The starting design is a nanobody that lies along a strand of its target, a glutaredoxin domain-containing protein from Pentapetalae, and reaches onto the neighbouring helices. Every structure and binding effect described here is computed by a model, with nothing measured. Numbering is sequential along each chain rather than following an antibody scheme.

Target: MDRVAKLASQKAVVIFSKSSCCMCHAIKRLFYEQGVSPAIYELDEDARGKEMEWALTRLGCKPPVPAVFIGGKFVGSANTILTLQLNGSLKNLLKNAGAIWL

Starting design: QVQLVETGGGLVQPGGSLRLSCTASGFPFDLPALTWYRQAPGKQRELVAVILDEERGINYTDSVRGRFTISRDNTKNMVYLQMNSLKPEDTAVYYCNVGDSESWGQGTQVTVSS

Structure prediction before any mutation:
């Protein structure tokens, strides 16, 4: 848990991902299209990836990737991010975290 | 495992107030964003409010902005929704959630009838 929390606090948007995950790629693209450059941690390419995956599961992230953090807070996996995008909340959360300025 | 219990619903007249509470357990409470959703009969579940932290990172759907207030108490593992100036269109089952829509409680019914 401490490693996940530490990494998640280092940038306005942080995404824990697996390079083999199609939904992870879709979520990364969503943020890039918003003009955001998230910090990406690929768990399938990290020596401590299994440890972090377990921590994300305990946090309630199901599936454990993609796991999106905004302003150091766990926001959700793909379904939650898409819900926030559709209702306009994602843009406001990104502005409040300093990730965009529109 | 994430567990969520919503309370505080009831029957009120238009213009009335209710305060919903959610007890959450099974996770490090201060790390996730906390949300309230609602679902009216025959409609899809919709986001009502989201809170990242107590000072910033709060947002509301337009239909409740200025009437509802979301808050959190990390020392008690509680999230709250203060609902003022209630309208018949606010009638729904209200749910809290922790960053992932798969972990749902039973919800609490709010009914606003004229």
């Amino acid at each position: 848990m401490d490693r996940v929390a530490k990494l998640a606090s280092q940038k306005a948007v942080v995404i824990f991902s697996k390079s083999s995950c199609c939904m992870c790629h879709a979520i990364k693209r969503l943020f890039y299209e918003q003009g955001v450059s998230p910090a990406i941690y690929e768990l399938d390419e990290d020596a401590r990836g299994k440890e972090m995956e377990w921590a994300l599961t305990r946090l309630g992230c199901k599936p454990p990737v993609p796991a999106v953090f905004i302003g150091g807070k766990f926001v959700g996996s793909a379904n939650t991010i898409l819900t926030l995008q559709l209702n306009g909340s994602l843009k406001n959360l990104l502005k409040n975290a300093g990730a965009i300025w529109l | 495992q994430v567990q969520l219990v919503e309370t505080g619903g009831g029957l009120v007249q238009p213009g009335g107030s209710l305060r919903l509470s959610c007890t959450a357990s099974g996770f490090p409470f201060d790390l996730p964003a906390l949300t309230w959703y609602r679902q009216a009969p025959g409609k899809q579940r919709e986001l009502v409010a989201v809170i990242l932290d107590e000072e910033r990172g709060i947002n509301y759907t337009d239909s409740v902005r200025g009437r509802f207030t979301i808050s959190r108490d990390n020392t008690k593992n509680m999230v709250y929704l203060q609902m003022n100036s209630l309208k018949p269109e606010d009638t729904a089952v209200y749910y809290c959630n922790v960053g992932d829509s798969e972990s749902w409680g039973q919800g609490t019914q709010v009914t606003v009838s004229s």

In CDR1, the binder's Leu31 and Ala33 form backbone hydrogen bonds with target Phe74, while Pro28, Leu31 and Pro32 gather around target Leu59. In CDR2, Leu52 rests against the target's Ile70, Lys73 and Leu93. CDR3 reaches target Lys62 and Thr80. This design is the current lead, and each variant is built on and compared with the lead of the moment.

We begin with G26D/L31Y/S101K. Gly26 only grazes target Arg58, Leu31 lies against target Leu59 and Phe69, and Ser101 has no steady partner. Should these mutations be made, predicted recognition of the target deteriorates sharply, and no reliable bound structure emerges. Tyrosine may be too bulky beside the paired backbones, but the two new charges could also be responsible.

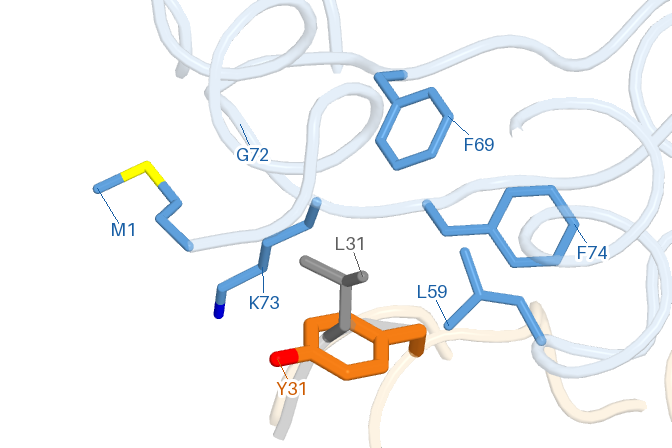
L31Y is shown near target Leu59, Phe69 and Phe74, with the old side chain gray, the new one orange and target residues blue. Dashes in these pictures mark polar contacts in a single prediction; the text counts only contacts that most of the models share.

Next comes P28F/N59L. Pro28 touches target Met1 and Leu59, and the binder's Asn59 hydrogen-bonds to target Ser89 and Asn92. On the matter of this pair, predicted binding improves, and the variant becomes the current lead. Phe28 adds target Arg58 to its contacts, while the binder's new Leu59 gives up the hydrogen bonds and rests on Ser89. Nearby, Leu31 reaches target Met1 and Ala5, and Gly57 gains a backbone hydrogen bond with target Asn96, although Gly99 loses its bond to target Thr80. Extra nonpolar contact plausibly helps, but neither mutation can take sole credit.

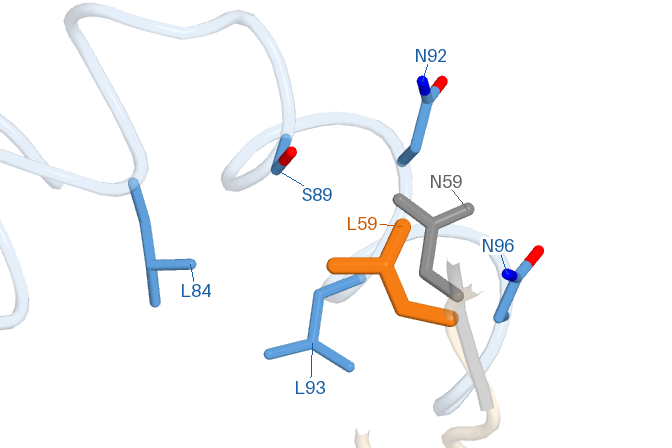
N59L is shown beside target Ser89, Asn92 and Leu93.

Consider D30E/L31R/S101L. Asp30 makes a backbone hydrogen bond to target Lys73, Leu31 contacts target Met1, Ala5 and Leu59, and Ser101 remains unengaged. Predicted affinity following these mutations turns out far lower, with no dependable docking. A charged arginine might sit poorly among leucine's nonpolar neighbours, but this variant cannot separate the three changes.

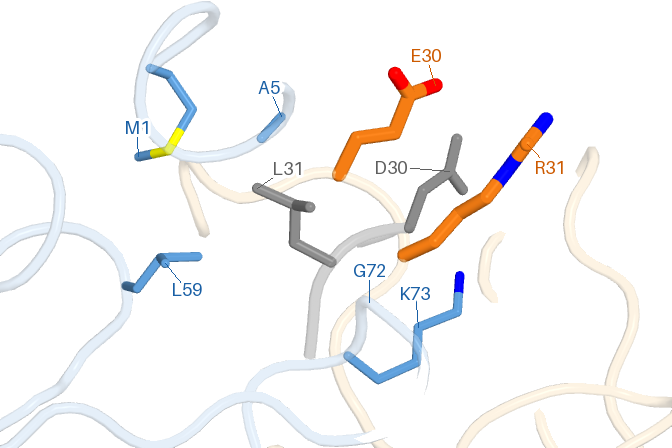
L31R and D30E are overlaid on the earlier design's pose, near target Ala5, Leu59 and Lys73.

In L31F/A33S/G57D, Leu31 and Ala33 are the residues paired with target Phe74, and Ala33 also touches target Val75. Gly57 bonds to the backbone of target Asn96. Basically, this combination pushes predicted binding steeply downward, leaving the binder's placement uncertain. Each mutation enlarges a residue where the two backbones meet, so crowding is a reasonable guess.

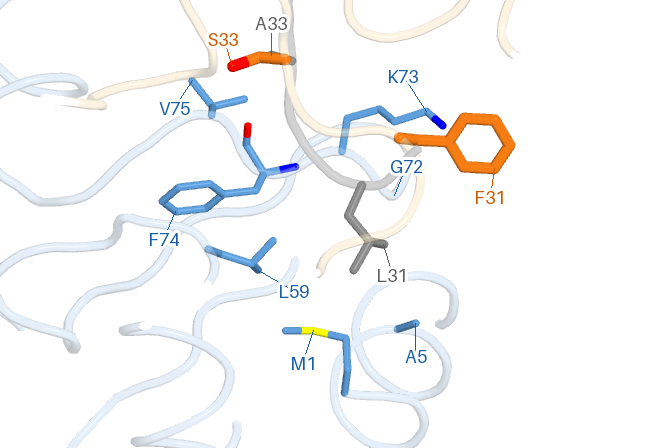
L31F and A33S are overlaid on the earlier design's pose, near target Leu59, Phe74 and Val75.

D30E/L31R/P32L revisits Asp30, bonded to target Lys73, and Leu31, with its nonpolar neighbours. It also replaces Pro32, which leans on target Leu59. With these mutations, the binder is predicted to bind the target more avidly, and all three enter the current lead. Glu30 preserves the backbone bond. Arg31 forms a salt bridge with target Asp2 while keeping its contacts with Ala5, Leu59 and Phe74, and Leu32 touches both Leu59 and Phe74 of the target.

The same Glu30 and Arg31 fare very differently in D30E/L31R/S101L, so context matters. Perhaps removing the rigid proline lets the loop accommodate arginine, whose long stem can cover nonpolar surface while its tip reaches an acid.

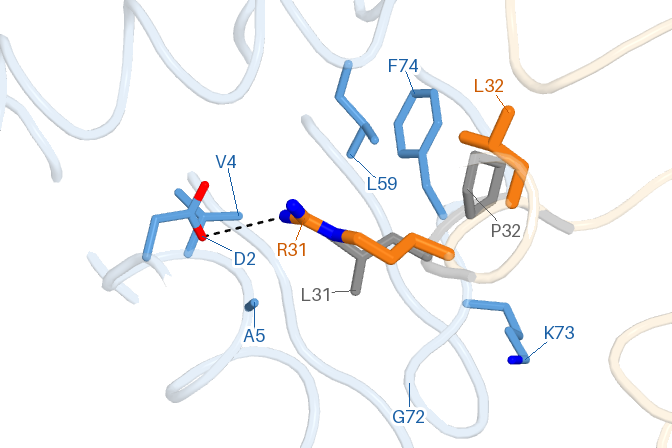
L31R and P32L are shown with target Asp2, Ala5, Leu59 and Phe74.

R56K changes a CDR2 arginine that touches target Ala97 and hydrogen-bonds to its backbone. Should it be adopted, the target is expected to be held more tightly, so Lys56 joins the current lead. Yet the lysine merely brushes target Asn96, and Arg31 loses contact with target Ala5. The contacts do not explain this gain.

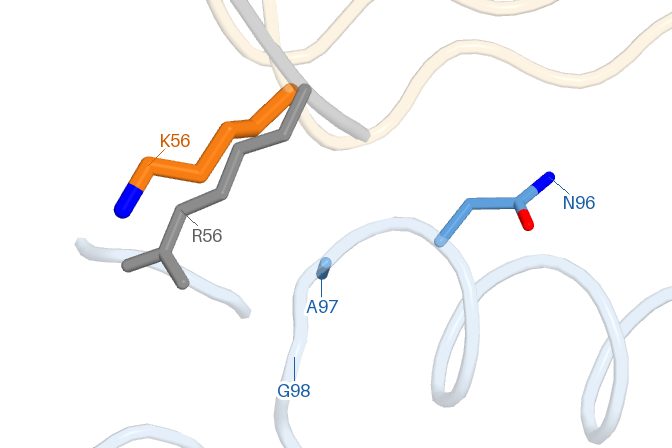
R56K is shown near target Asn96 and Ala97.

Now take L52D/L59H. Leu52 sits against target Ile70, Lys73 and Leu93, and the binder's Leu59 by now covers target Ser89, Asn92 and Leu93. Should both mutations be made, modelled recognition deteriorates severely, and the model finds no convincing complex. Both leucines shield target Leu93, and polar replacements probably pay a price for shedding water there, especially a charged aspartate.

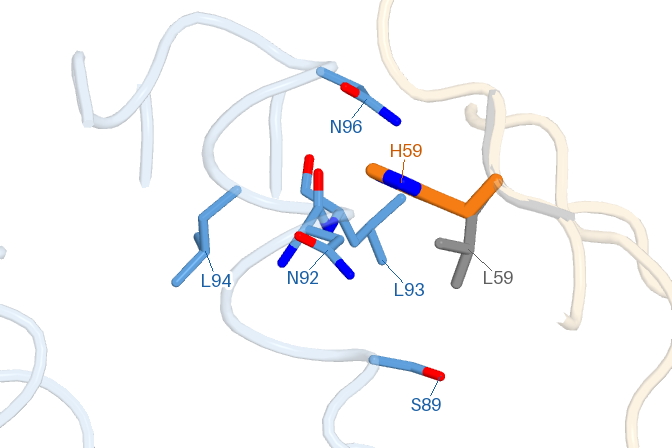
L59H is overlaid on the earlier design's pose, beside target Ser89, Asn92 and Leu93.

A33E alters only the alanine that pairs with target Phe74 and touches Val75. Here predicted binding suffers greatly, and no trustworthy arrangement is found. Glutamate brings both length and charge to a close approach between backbones, and either could be the difficulty.

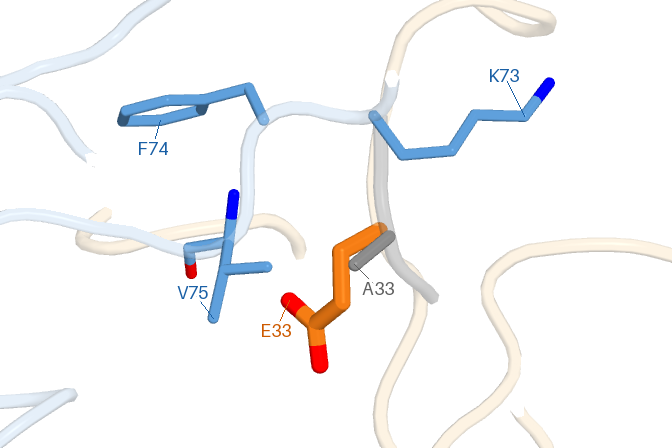
A33E is shown near target Lys73, Phe74 and Val75.

A33L puts a nonpolar side chain at the same spot, where alanine's methyl group meets target Val75. Computed affinity following this mutation turns out much lower, again without a settled binding mode. Since charged and nonpolar replacements both disrupt the model, size is the likelier limit. The earlier variant containing Ser33 is consistent with this, though it has other mutations too.

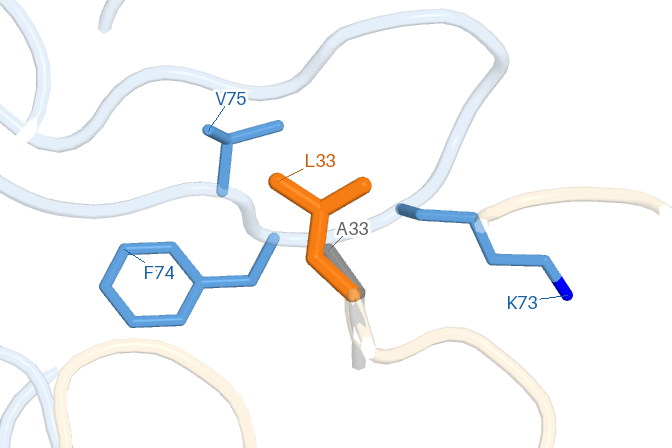
A33L is overlaid on the earlier design's pose, near target Phe74 and Val75.

One position back, L32A shortens the leucine that contacts target Leu59 and Phe74. Basically, this pushes predicted binding downward. Ala32 no longer reaches target Leu59 and only skims Lys73 and Phe74. Alanine also lacks proline's ring, so the result suggests that leucine contributes through its own side chain, beyond any freeing of the backbone.

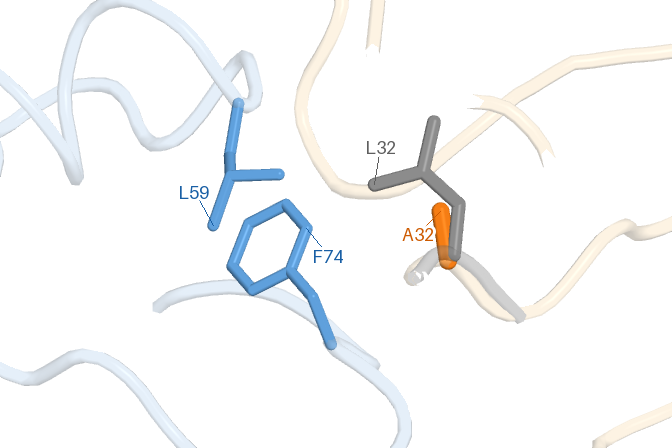
L32A is shown beside target Leu59 and Phe74.

L59Q replaces the binder's leucine lying over target Ser89, Asn92 and Leu93. With this mutation, the binder is expected to bind less avidly. Gln59 keeps all three contacts and adds a hydrogen bond to Asn92, but the backbone bonds from Gly57 and Ile58 to target Asn96 disappear. A new hydrogen bond need not be a net gain, because polar groups already bond well to water. Leucine seems to seat this stretch of CDR2 better than either amide, glutamine or the original asparagine.

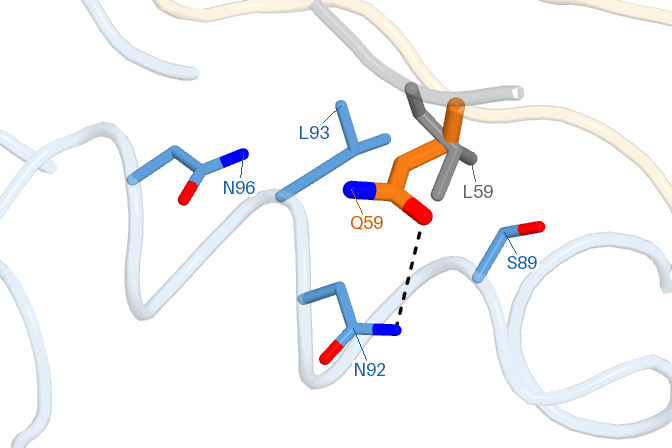
L59Q is shown with target Ser89, Asn92, Leu93 and Asn96.

F28W/E30D/V50T involves both CDR1 and CDR2. Phe28 touches target Arg58 and Leu59, Glu30 has its backbone bond to target Lys73, and Val50 lightly contacts target Leu93. Should the set be adopted, the target is predicted to be held more weakly. Trp28 spreads over target Met1, Val4, Ala5 and Leu59, Asp30 keeps the backbone bond, and Thr50 has no steady contact. Meanwhile, Arg31 loses both its salt bridge to target Asp2 and its contact with target Leu59. The larger ring may displace the arginine, although the other mutations could contribute.

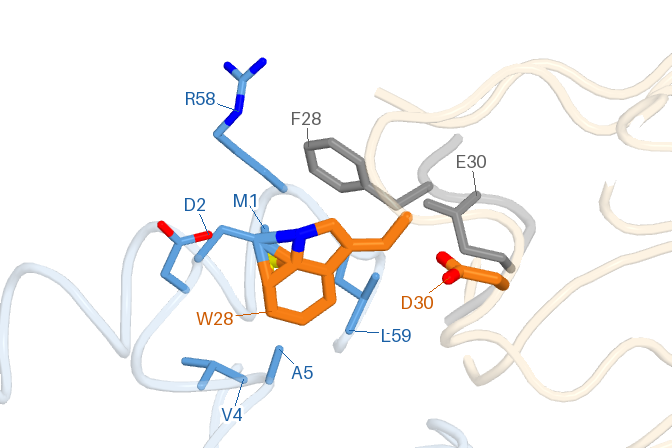
F28W and E30D are shown near target Met1, Asp2, Val4, Ala5 and Leu59.

L52Y/I58Y/L59M changes the two CDR2 leucines that meet target Leu93, along with Ile58, whose backbone bonds to target Asn96. On the matter of this trio, predicted binding suffers badly, and the binder has no well-defined position. Two aromatic rings may be more than this surface can accommodate, but no single mutation can be blamed.

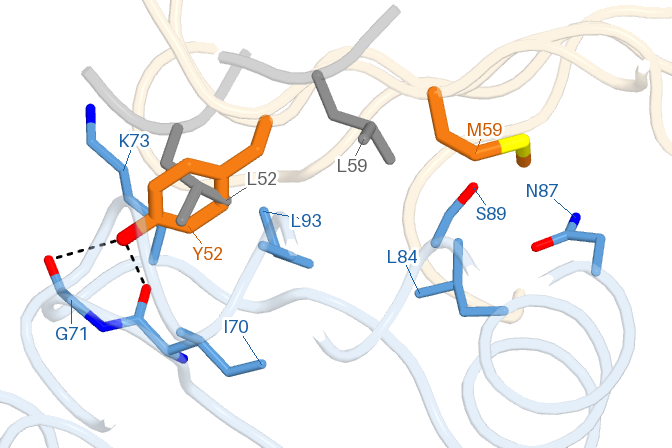
L52Y and L59M are shown near target Ile70, Lys73, Ser89 and Leu93.

L52Q isolates the leucine nestled among target Ile70, Lys73 and Leu93. Predicted affinity following this mutation turns out far lower, with no credible complex. Glutamine is near leucine in size but polar, which points to a need for hydrophobic contact. The variants containing aspartate and tyrosine, each with a polar end, fit that reading.

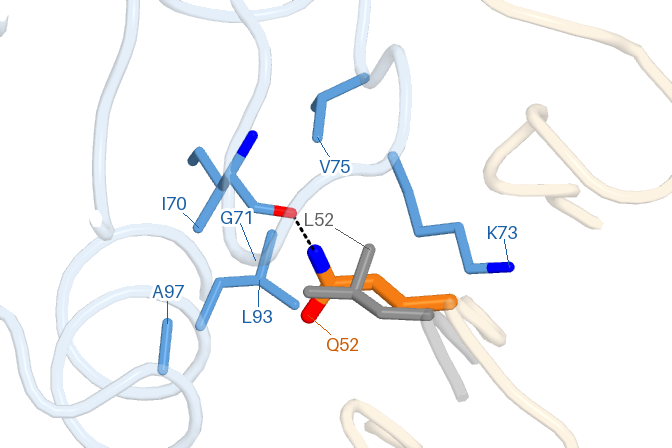
L52Q is shown among target Ile70, Lys73, Val75 and Leu93.

L32M exchanges the branched side chain touching target Leu59 and Phe74 for a flexible, unbranched one. Basically, it moves modelled binding downward. Met32 keeps target Leu59 but loses Phe74, and the neighbouring Phe28 and Arg31 lose contact with target Arg58 and Leu59, respectively. Taken with alanine, this suggests that leucine's shape matters as well as its nonpolar character.

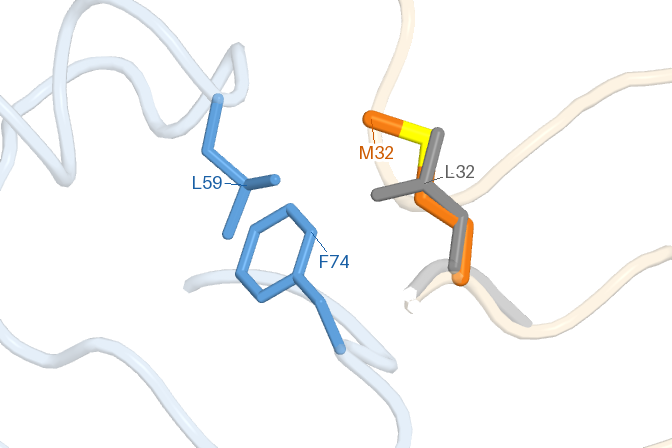
L32M is shown beside target Leu59 and Phe74.

In CDR3, S101L replaces a serine that now just grazes target Gly60. With this mutation, the binder is predicted to bind more avidly, and the variant becomes the current lead. Leu101 settles against Asn79, Thr80 and Thr83 on a target helix. The binder's Asp100 trades contacts with target Gly76 and Ser77 for a salt bridge to Lys62, and framework Leu47 reaches target Leu84. Threonines carry methyl groups, so even a polar-looking patch can plausibly reward a leucine. The same mutation appears in the much poorer D30E/L31R/S101L, a reminder that a combination does not settle the worth of its parts.

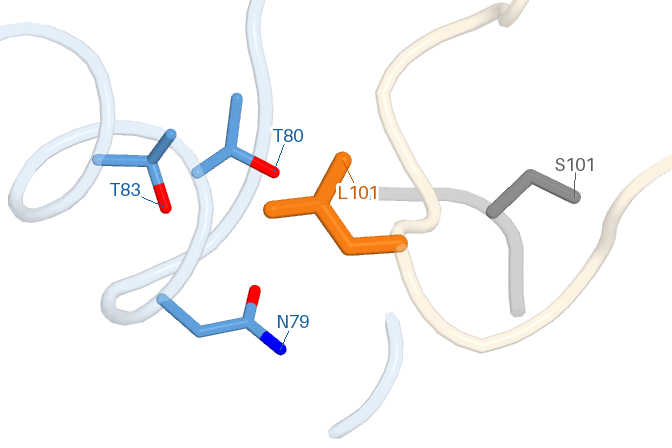
S101L is shown against target Asn79, Thr80 and Thr83, with the old binder overlaid on the new pose.

F28M replaces a ring whose remaining partner is target Leu59. Should it be adopted, the target is expected to be held about equally tightly, so the current lead keeps Phe28. Met28 touches target Arg58 and Leu59, suggesting that an aromatic ring is not essential here.

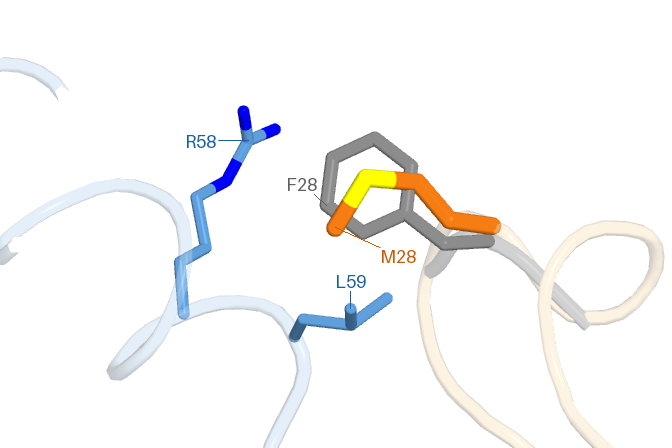
F28M is shown beside target Arg58 and Leu59.

The best design overall carries P28F/D30E/L31R/P32L/R56K/N59L/S101L. It is predicted to bind far better than the starting design, and its interface is modelled with confidence.

Final design: QVQLVETGGGLVQPGGSLRLSCTASGFFFERLALTWYRQAPGKQRELVAVILDEEKGILYTDSVRGRFTISRDNTKNMVYLQMNSLKPEDTAVYYCNVGDLESWGQGTQVTVSS

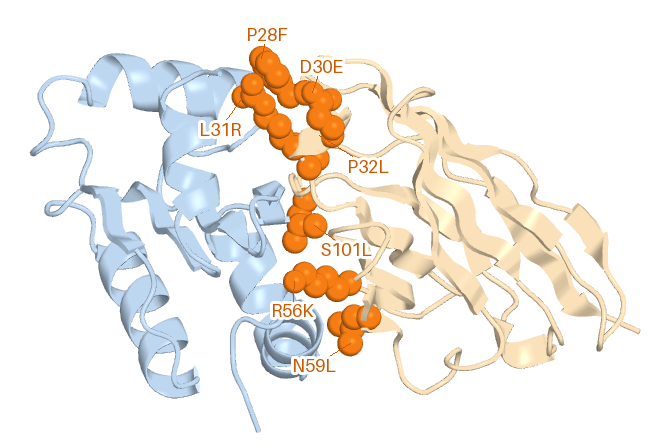
The whole final complex is shown with the target pale blue, the binder pale orange and the side chains that differ from the start as orange spheres.

For this target, the predictions favor a binder that pairs its backbone with target Phe74 through positions 31 and 33 and surrounds that pairing with well-fitted nonpolar side chains. In CDR1, that means a small alanine at 33, leucine at 32, and phenylalanine or methionine at 28. Arginine at 31 can reach target Asp2, though it is favored only in designs that have also replaced Pro32.

In CDR2, the predictions favor leucines at 52 and 59 around target Leu93, intact backbone bonds from Gly57 and Ile58 to target Asn96, and, for unclear reasons, lysine over arginine at 56. In CDR3, they favor leucine at 101 against the target's Asn79, Thr80 and Thr83, with Asp100 paired to target Lys62. They argue against enlarging position 33, shortening or unbranching position 32, and placing polar side chains at 52 or 59. Large aromatics at 31 and 52 and tryptophan at 28 also look unpromising, although that evidence comes only from combined mutations.